# Side-chain replacements in an antibody against lactoylglutathione lyase

This site on lactoylglutathione lyase from the pseudomallei group poses a problem of mixed chemistry. Leucines and a tyrosine lie along a strand interspersed with basic residues, while the neighboring helices and loops carry charges of both signs. A binder, here an antibody Fv, faces nonpolar surface and charged groups side by side.

Target sequence: MRLLHTMLRVGDLDRSIKFYTELLGMKLLRRQDYPDGKFTLAFVGYGDERDHTVIELTHNWDTKSYELGTGFGHLALEVEDAYKACEQIKAQGGKVTREAGPMKHGTTVIAFVEDPDGYKIEFIQRNAH

Starting Fv: VH: QVQLVQSGAEVKKPGASVKVSCKASGYTFLESKINWVRQAPGQGLEWMGDIIIEIGDTQYDKKFQGRVTMTRDTSISTAYMELSRLRSDDTAVYYCARDEFSLHVANGMDVWGQGTTVTVSS VL: DIQMTQSPSFLSASVGDRVTITCRASQGVYKLLAWYQQKPEKAPKRLIYAADYLESGVPSRFSGSGSGTEFTLTISSLQPEDFATYYCQQYYKAPYTFGQGTKLEIK

All structures and outcomes here come from computation, not measurement. The prefixes H: and L: mark the antibody's heavy and light chains, and residues without a prefix belong to the target. Numbering is sequential along each chain and follows no antibody scheme. Each round is compared with the current lead, initially the starting Fv.

Round 1. L:Tyr30 to Phe, in CDR-L1, leaves predicted affinity about the same. The tyrosine rests against target Ile17, Thr21 and Leu28, and phenylalanine keeps Ile17 and Leu28 while trading Thr21 for Lys18. The hydroxyl therefore seems dispensable, but the replacement is not kept.

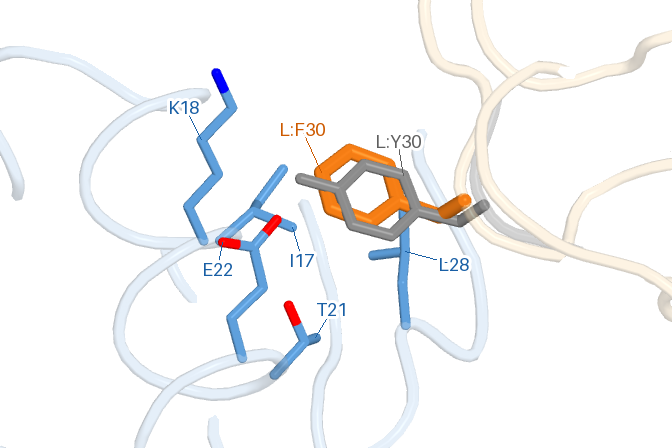
L:Tyr30 to Phe near target Ile17, Lys18, Thr21 and Leu28, with the old side chain gray, the new one orange and target residues blue. These views use one predicted model apiece and draw its polar contacts as dashes; the text counts only contacts that most of the models share.

Round 2. L:Tyr92 to Arg with L:Lys93 to Glu, both in CDR-L3, is predicted to impair binding severely. In the current lead, L:Tyr92 hydrogen-bonds to target Asp14, lies against Leu28 and Arg31, and makes a backbone hydrogen bond with Arg31. L:Lys93 sits near the like charge of Arg31, so glutamate could relieve repulsion, but the new arginine could reintroduce it while removing the ring. The variant cannot be placed reliably, leaving these effects unresolved, and is dropped.

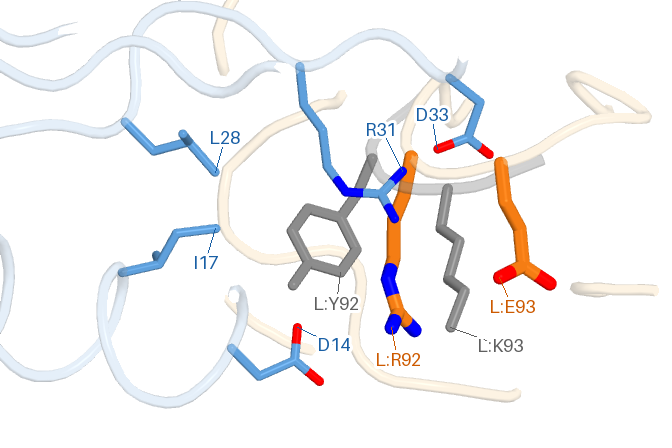
L:Tyr92 to Arg and L:Lys93 to Glu, with target Asp14, Leu28, Arg31 and Asp33.

Round 3. With L:Tyr30 to Glu, predicted affinity falls sharply. No dependable pose emerges, but a carboxylate is probably a poor substitute for a ring on the largely nonpolar patch of Ile17, Thr21 and Leu28. Tyrosine stays.

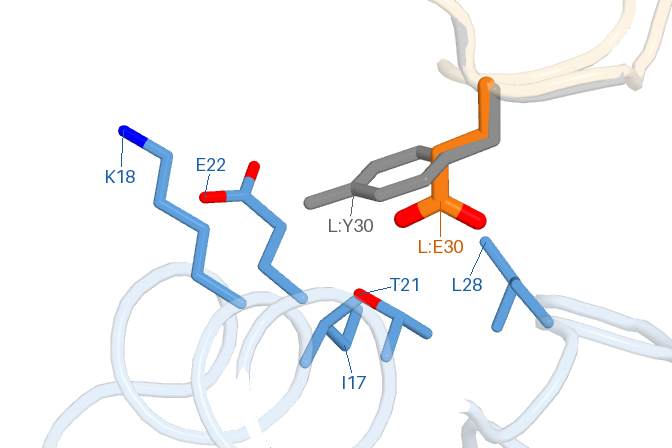
L:Tyr30 to Glu, laid onto the earlier design's pose, beside target Ile17, Thr21, Glu22 and Leu28.

Round 4. H:Val105 to Thr, in CDR-H3, is predicted to improve binding. Valine has no lasting contact with the target, and threonine only grazes Arg30 and Glu49. A hydroxyl on a similarly sized side chain may suit these charged surroundings, although such light contacts do not fully explain the gain. This variant becomes the current lead.

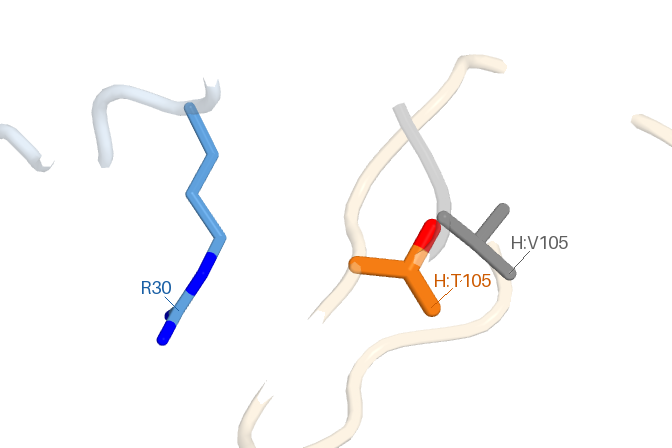
H:Val105 to Thr beside target Arg30.

Round 5. H:Thr58 to Phe, in CDR-H2, makes little difference to predicted binding. Either residue merely brushes target Pro35, so the larger ring apparently finds nothing more to cover. The current lead is unchanged.

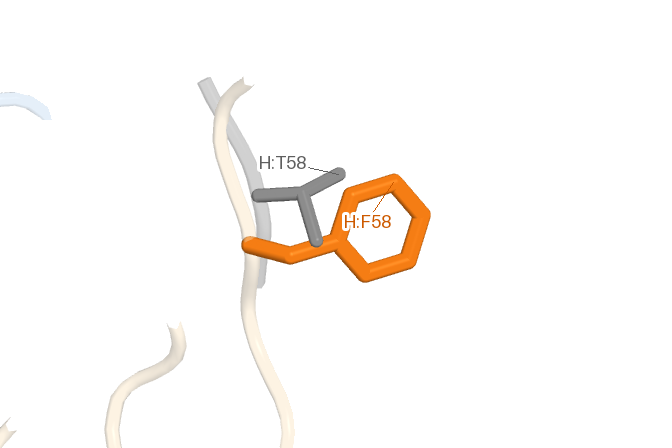
H:Thr58 to Phe, with no target residue near enough to be drawn.

Round 6. H:Ser102 to Thr in CDR-H3, together with L:Tyr92 to Val, brings a large fall in predicted affinity. The serine only skims Arg30, whereas the tyrosine engages Asp14, Leu28 and Arg31. Short, nonpolar valine is thus the likelier cause, but the replacements are not separated and the modelled pose is uncertain. Neither is kept.

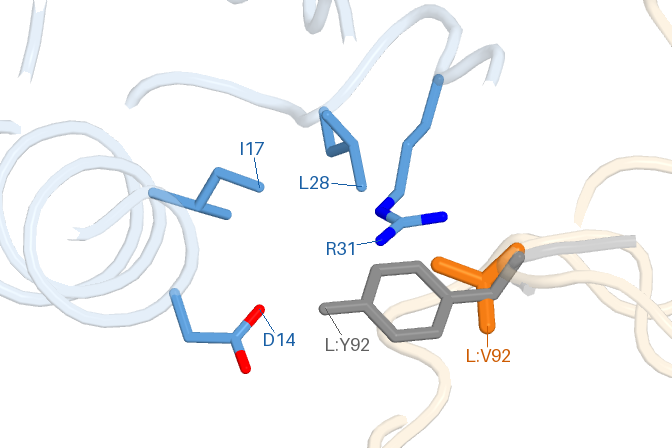
L:Tyr92 to Val among target Asp14, Ile17, Leu28 and Arg31.

Round 7. The combination of H:Phe101 to Ser (CDR-H3), L:Leu32 to Phe (CDR-L1) and L:Tyr53 to Glu (CDR-L2) is predicted to impair binding. H:Ser101 gives up the ring's packing against Gln32 and Tyr34, and L:Glu53 loses a faint contact with Lys27. L:Phe32 holds Leu28 and adds Arg30, while H:Ala106 gains a main-chain hydrogen bond with Leu29. The additions apparently fail to offset the losses, and the current lead stands.

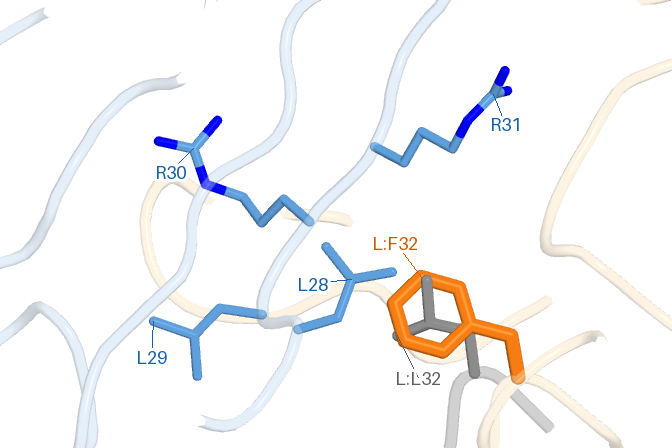
L:Leu32 to Phe beside target Leu28, Leu29, Arg30 and Arg31.

Round 8. L:Tyr30 to Gln is predicted to impair binding greatly, and yields no trustworthy pose. Glutamine is neutral, so charge alone is unlikely to explain round 3. With phenylalanine tolerated and both flexible polar residues disfavored, the patch around Ile17 and Leu28 appears to need a broad hydrophobic face. Tyrosine is retained.

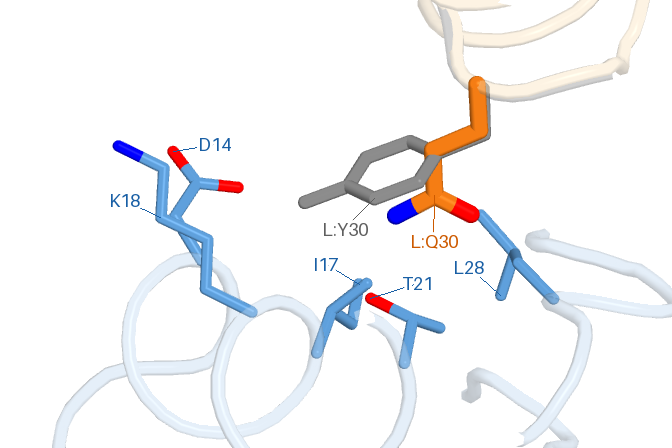
L:Tyr30 to Gln, laid onto the earlier design's pose, near target Ile17, Lys18, Thr21 and Leu28.

Round 9. With H:Asp57 to Met (CDR-H2) and L:Lys31 to Asp (CDR-L1), predicted affinity rises. H:Asp57 lies close to the like charge of target Asp36, whereas neutral methionine settles against Tyr34 and Pro35. L:Lys31 has no stable partner, but aspartate forms a salt bridge with Lys27 and a hydrogen bond to the Leu28 backbone. Elsewhere, H:Ser102 gains a backbone hydrogen bond with Arg30 and CDR-L1 adds packing against Lys18 and Leu29, while H:Lys33 loses its packing against Gln32. Both replacements plausibly improve the charge match, though their shares are unknown. Both enter the current lead.

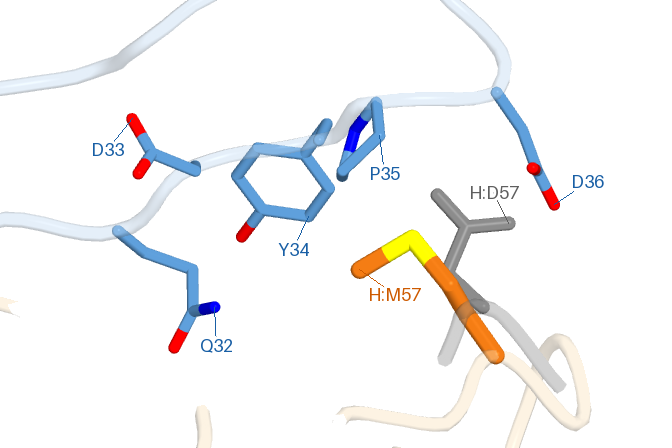
H:Asp57 to Met near target Tyr34, Pro35 and Asp36.

Round 10. H:Leu103 to Arg and H:His104 to Arg in CDR-H3, plus L:Tyr53 to Glu, leave predicted binding essentially level. H:Arg103 swaps marginal contacts with His5 and Arg30 for equally marginal ones with Glu49 and Arg50. H:Arg104 exchanges packing against Leu4 for a backbone hydrogen bond with Arg30, as H:Ser102 loses its own. L:Tyr53 by now lies against Lys27, Gly47 and Asp48 and bonds to the Asp48 backbone, and glutamate keeps none of this. The contacts do not explain why these losses cost so little. Nothing is carried forward.

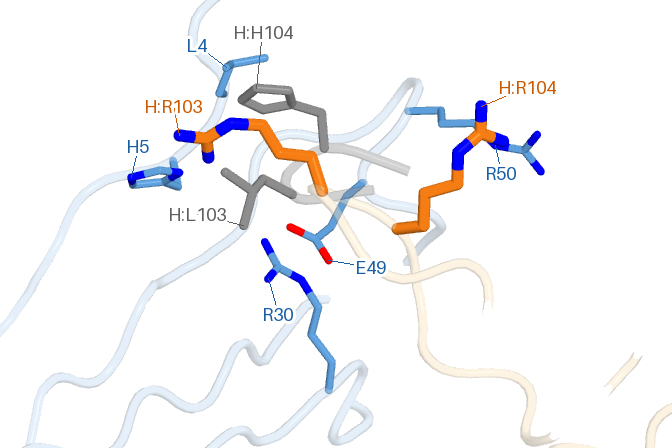
H:Leu103 to Arg and H:His104 to Arg, with the old binder laid onto the new pose, near target Leu4, Arg30, Glu49 and Arg50.

Round 11. After H:Leu103 to Phe and, in CDR-L3, L:Tyr96 to His, predicted affinity holds steady. Phenylalanine reaches target Tyr34 and Phe39, while histidine loses the tyrosine's glancing contact with Gln32. The new aromatic packing brings no evident net benefit in this pairing, and the current lead remains.

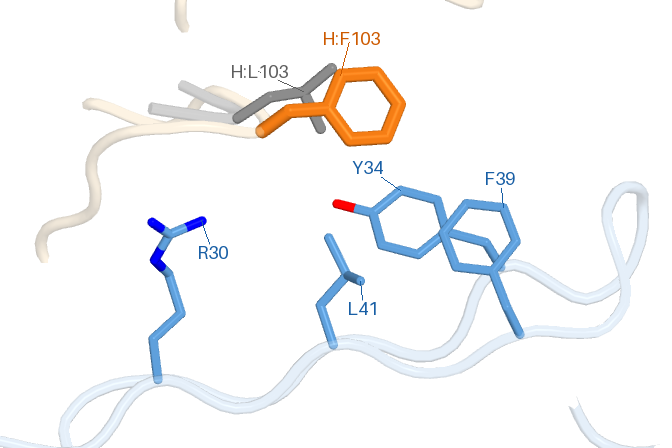
H:Leu103 to Phe with target Arg30, Tyr34, Phe39 and Leu41.

Round 12. H:Gln59 to Ile in CDR-H2, with H:Leu103 to Arg and H:His104 to Arg, has no clear effect on predicted binding. H:Ile59 grazes Gln32, as glutamine does, and also Asp33. H:Arg103 stays at the fringe of His5 and Arg30 and brushes Glu56, and H:Arg104 takes over the histidine's packing against Leu4. The similar contacts fit the similar outcome, and the variant is not adopted.

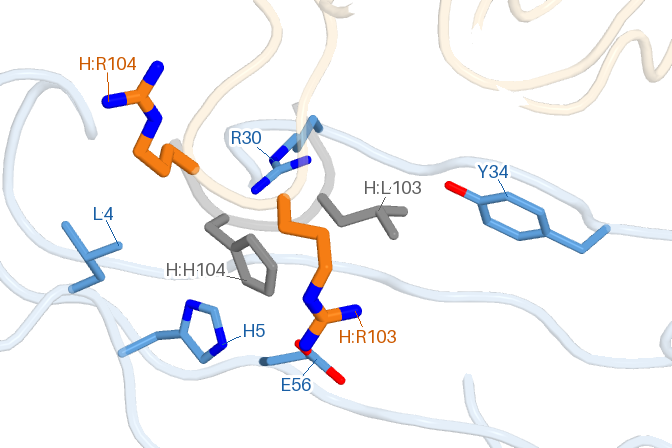
H:Leu103 to Arg and H:His104 to Arg near target Leu4, His5, Arg30 and Glu56.

Round 13. L:Tyr92 to Asp is predicted to impair binding. Aspartate gains a salt bridge with Arg31 but forfeits the packing against Leu28 and Arg31 and the backbone hydrogen bond. CDR-L1 also loses contact with Lys18 and Arg30. This isolated replacement suggests that the ring's coverage is worth more here than a complementary charge, and tyrosine stays.

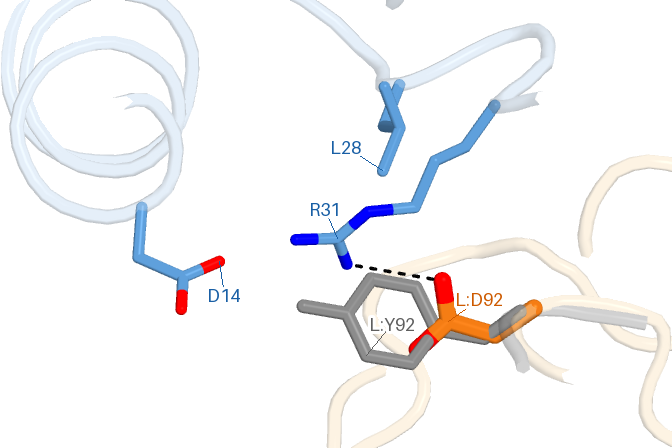
L:Tyr92 to Asp beside target Asp14, Leu28 and Arg31.

Round 14. With H:Met57 to Trp, L:Tyr53 to Gly and L:Lys93 to Asp, predicted affinity falls. Tryptophan keeps Tyr34 and moves from Pro35 to Asp36, Gly37 and Phe39. Nearby, H:Thr58 and H:Gln59 gain contacts, but H:Ile52 comes away from Gln32. Glycine abandons the tyrosine's hold on Lys27, Gly47 and Asp48. L:Asp93 turns repulsion from Arg31 into a salt bridge, yet approaches the like charge of Asp33. Any of these replacements could contribute to the decline, and none is kept.

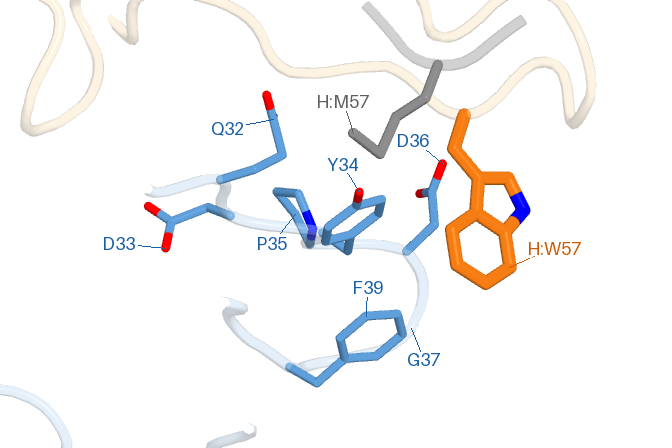
H:Met57 to Trp with target Tyr34, Pro35, Asp36, Gly37 and Phe39.

Round 15. H:Gln59 to Ile, H:Leu103 to Arg and, also in CDR-H3, H:Asn107 to Glu are together predicted to improve binding. Isoleucine now rests on Pro35 and arginine on Leu4, where their predecessors hardly reach the target. Glutamate replaces the asparagine's packing against Arg30 with a salt bridge to Arg50, despite nearby Asp48. H:Thr105 gains packing against Leu29 and a hydrogen bond to Asp48, and H:Ala106 pairs with the Leu29 backbone, although CDR-L1 loses some contact. Since the first two replacements also appear in the neutral round 12, H:Glu107 is a plausible driver, but it is not tested alone. All three pass into the current lead.

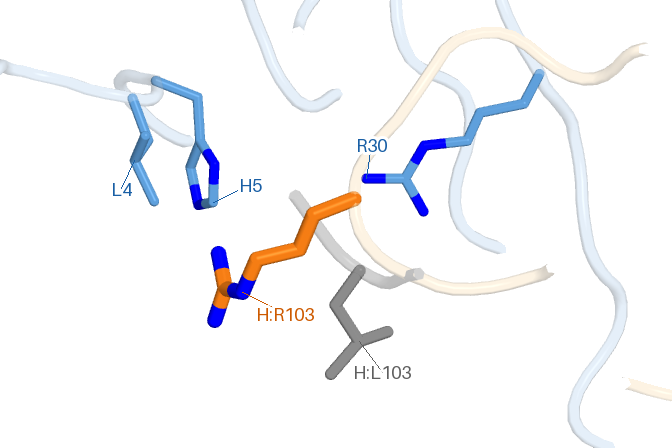
H:Leu103 to Arg, with the old binder laid onto the new pose, near target Leu4, His5 and Arg30.

Round 16. H:Phe101 to Leu, H:Arg103 to Gln and L:Tyr92 to Ile make predicted affinity fall steeply. Leucine trades packing against Gln32 for a backbone hydrogen bond with Arg30, and glutamine keeps Leu4. Isoleucine holds Arg31, adding a backbone hydrogen bond, but loses Asp14 and Leu28. The antibody shifts on the target, with H:His104 losing its packing against Arg50 and H:Thr105 leaving Leu29 and Asp48. Removing the aromatic rings may loosen the whole arrangement, though no single cause is isolated. The variant is discarded.

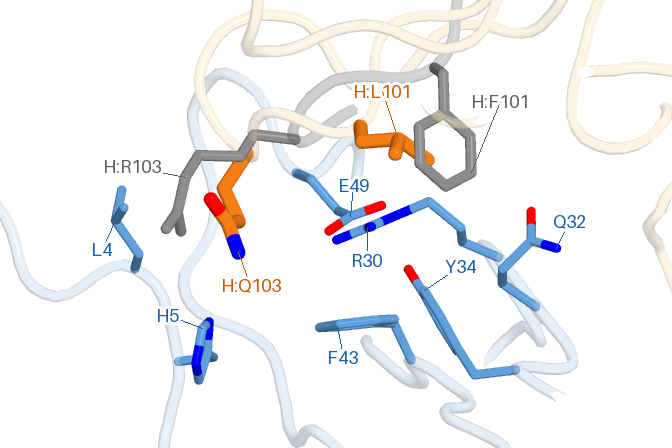
H:Arg103 to Gln and H:Phe101 to Leu near target Leu4, Arg30, Gln32 and Tyr34.

The best design overall is that of round 15. It carries H:Asp57 to Met, H:Gln59 to Ile, H:Leu103 to Arg, H:Val105 to Thr, H:Asn107 to Glu and L:Lys31 to Asp. Its interface is modelled with confidence, and it is predicted to bind far better than the starting Fv.

Final Fv: VH: QVQLVQSGAEVKKPGASVKVSCKASGYTFLESKINWVRQAPGQGLEWMGDIIIEIGMTIYDKKFQGRVTMTRDTSISTAYMELSRLRSDDTAVYYCARDEFSRHTAEGMDVWGQGTTVTVSS VL: DIQMTQSPSFLSASVGDRVTITCRASQGVYDLLAWYQQKPEKAPKRLIYAADYLESGVPSRFSGSGSGTEFTLTISSLQPEDFATYYCQQYYKAPYTFGQGTKLEIK

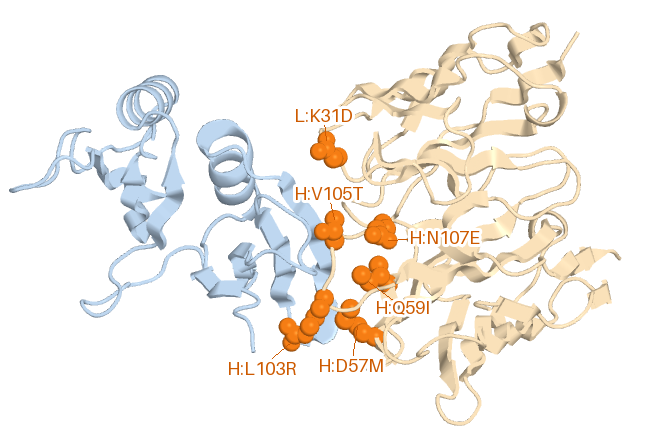
The whole final complex, with the target pale blue, the binder pale orange and side chains that differ from the start as orange spheres.

Against this target, the predictions favor aromatic coverage around Leu28: a ring at L:Tyr30, where phenylalanine also serves, and tyrosine at L:Tyr92, which reaches Asp14 and Arg31 as well. Along Gln32, Tyr34 and Pro35, the favored design uses the hydrophobic side chains of H:Ile52, H:Ile55, H:Met57, H:Ile59 and H:Phe101, although none is tested individually. At the charged margins, the predictions favor small, polar H:Thr105 and, as parts of combined replacements, acidic L:Asp31 and H:Glu107 opposite Lys27 and Arg50. They argue against exchanging the rings of L:Tyr30 or L:Tyr92 for the nonaromatic residues tried, even to gain a salt bridge, and more tentatively against shrinking H:Phe101 or leaving an acid beside target Asp36.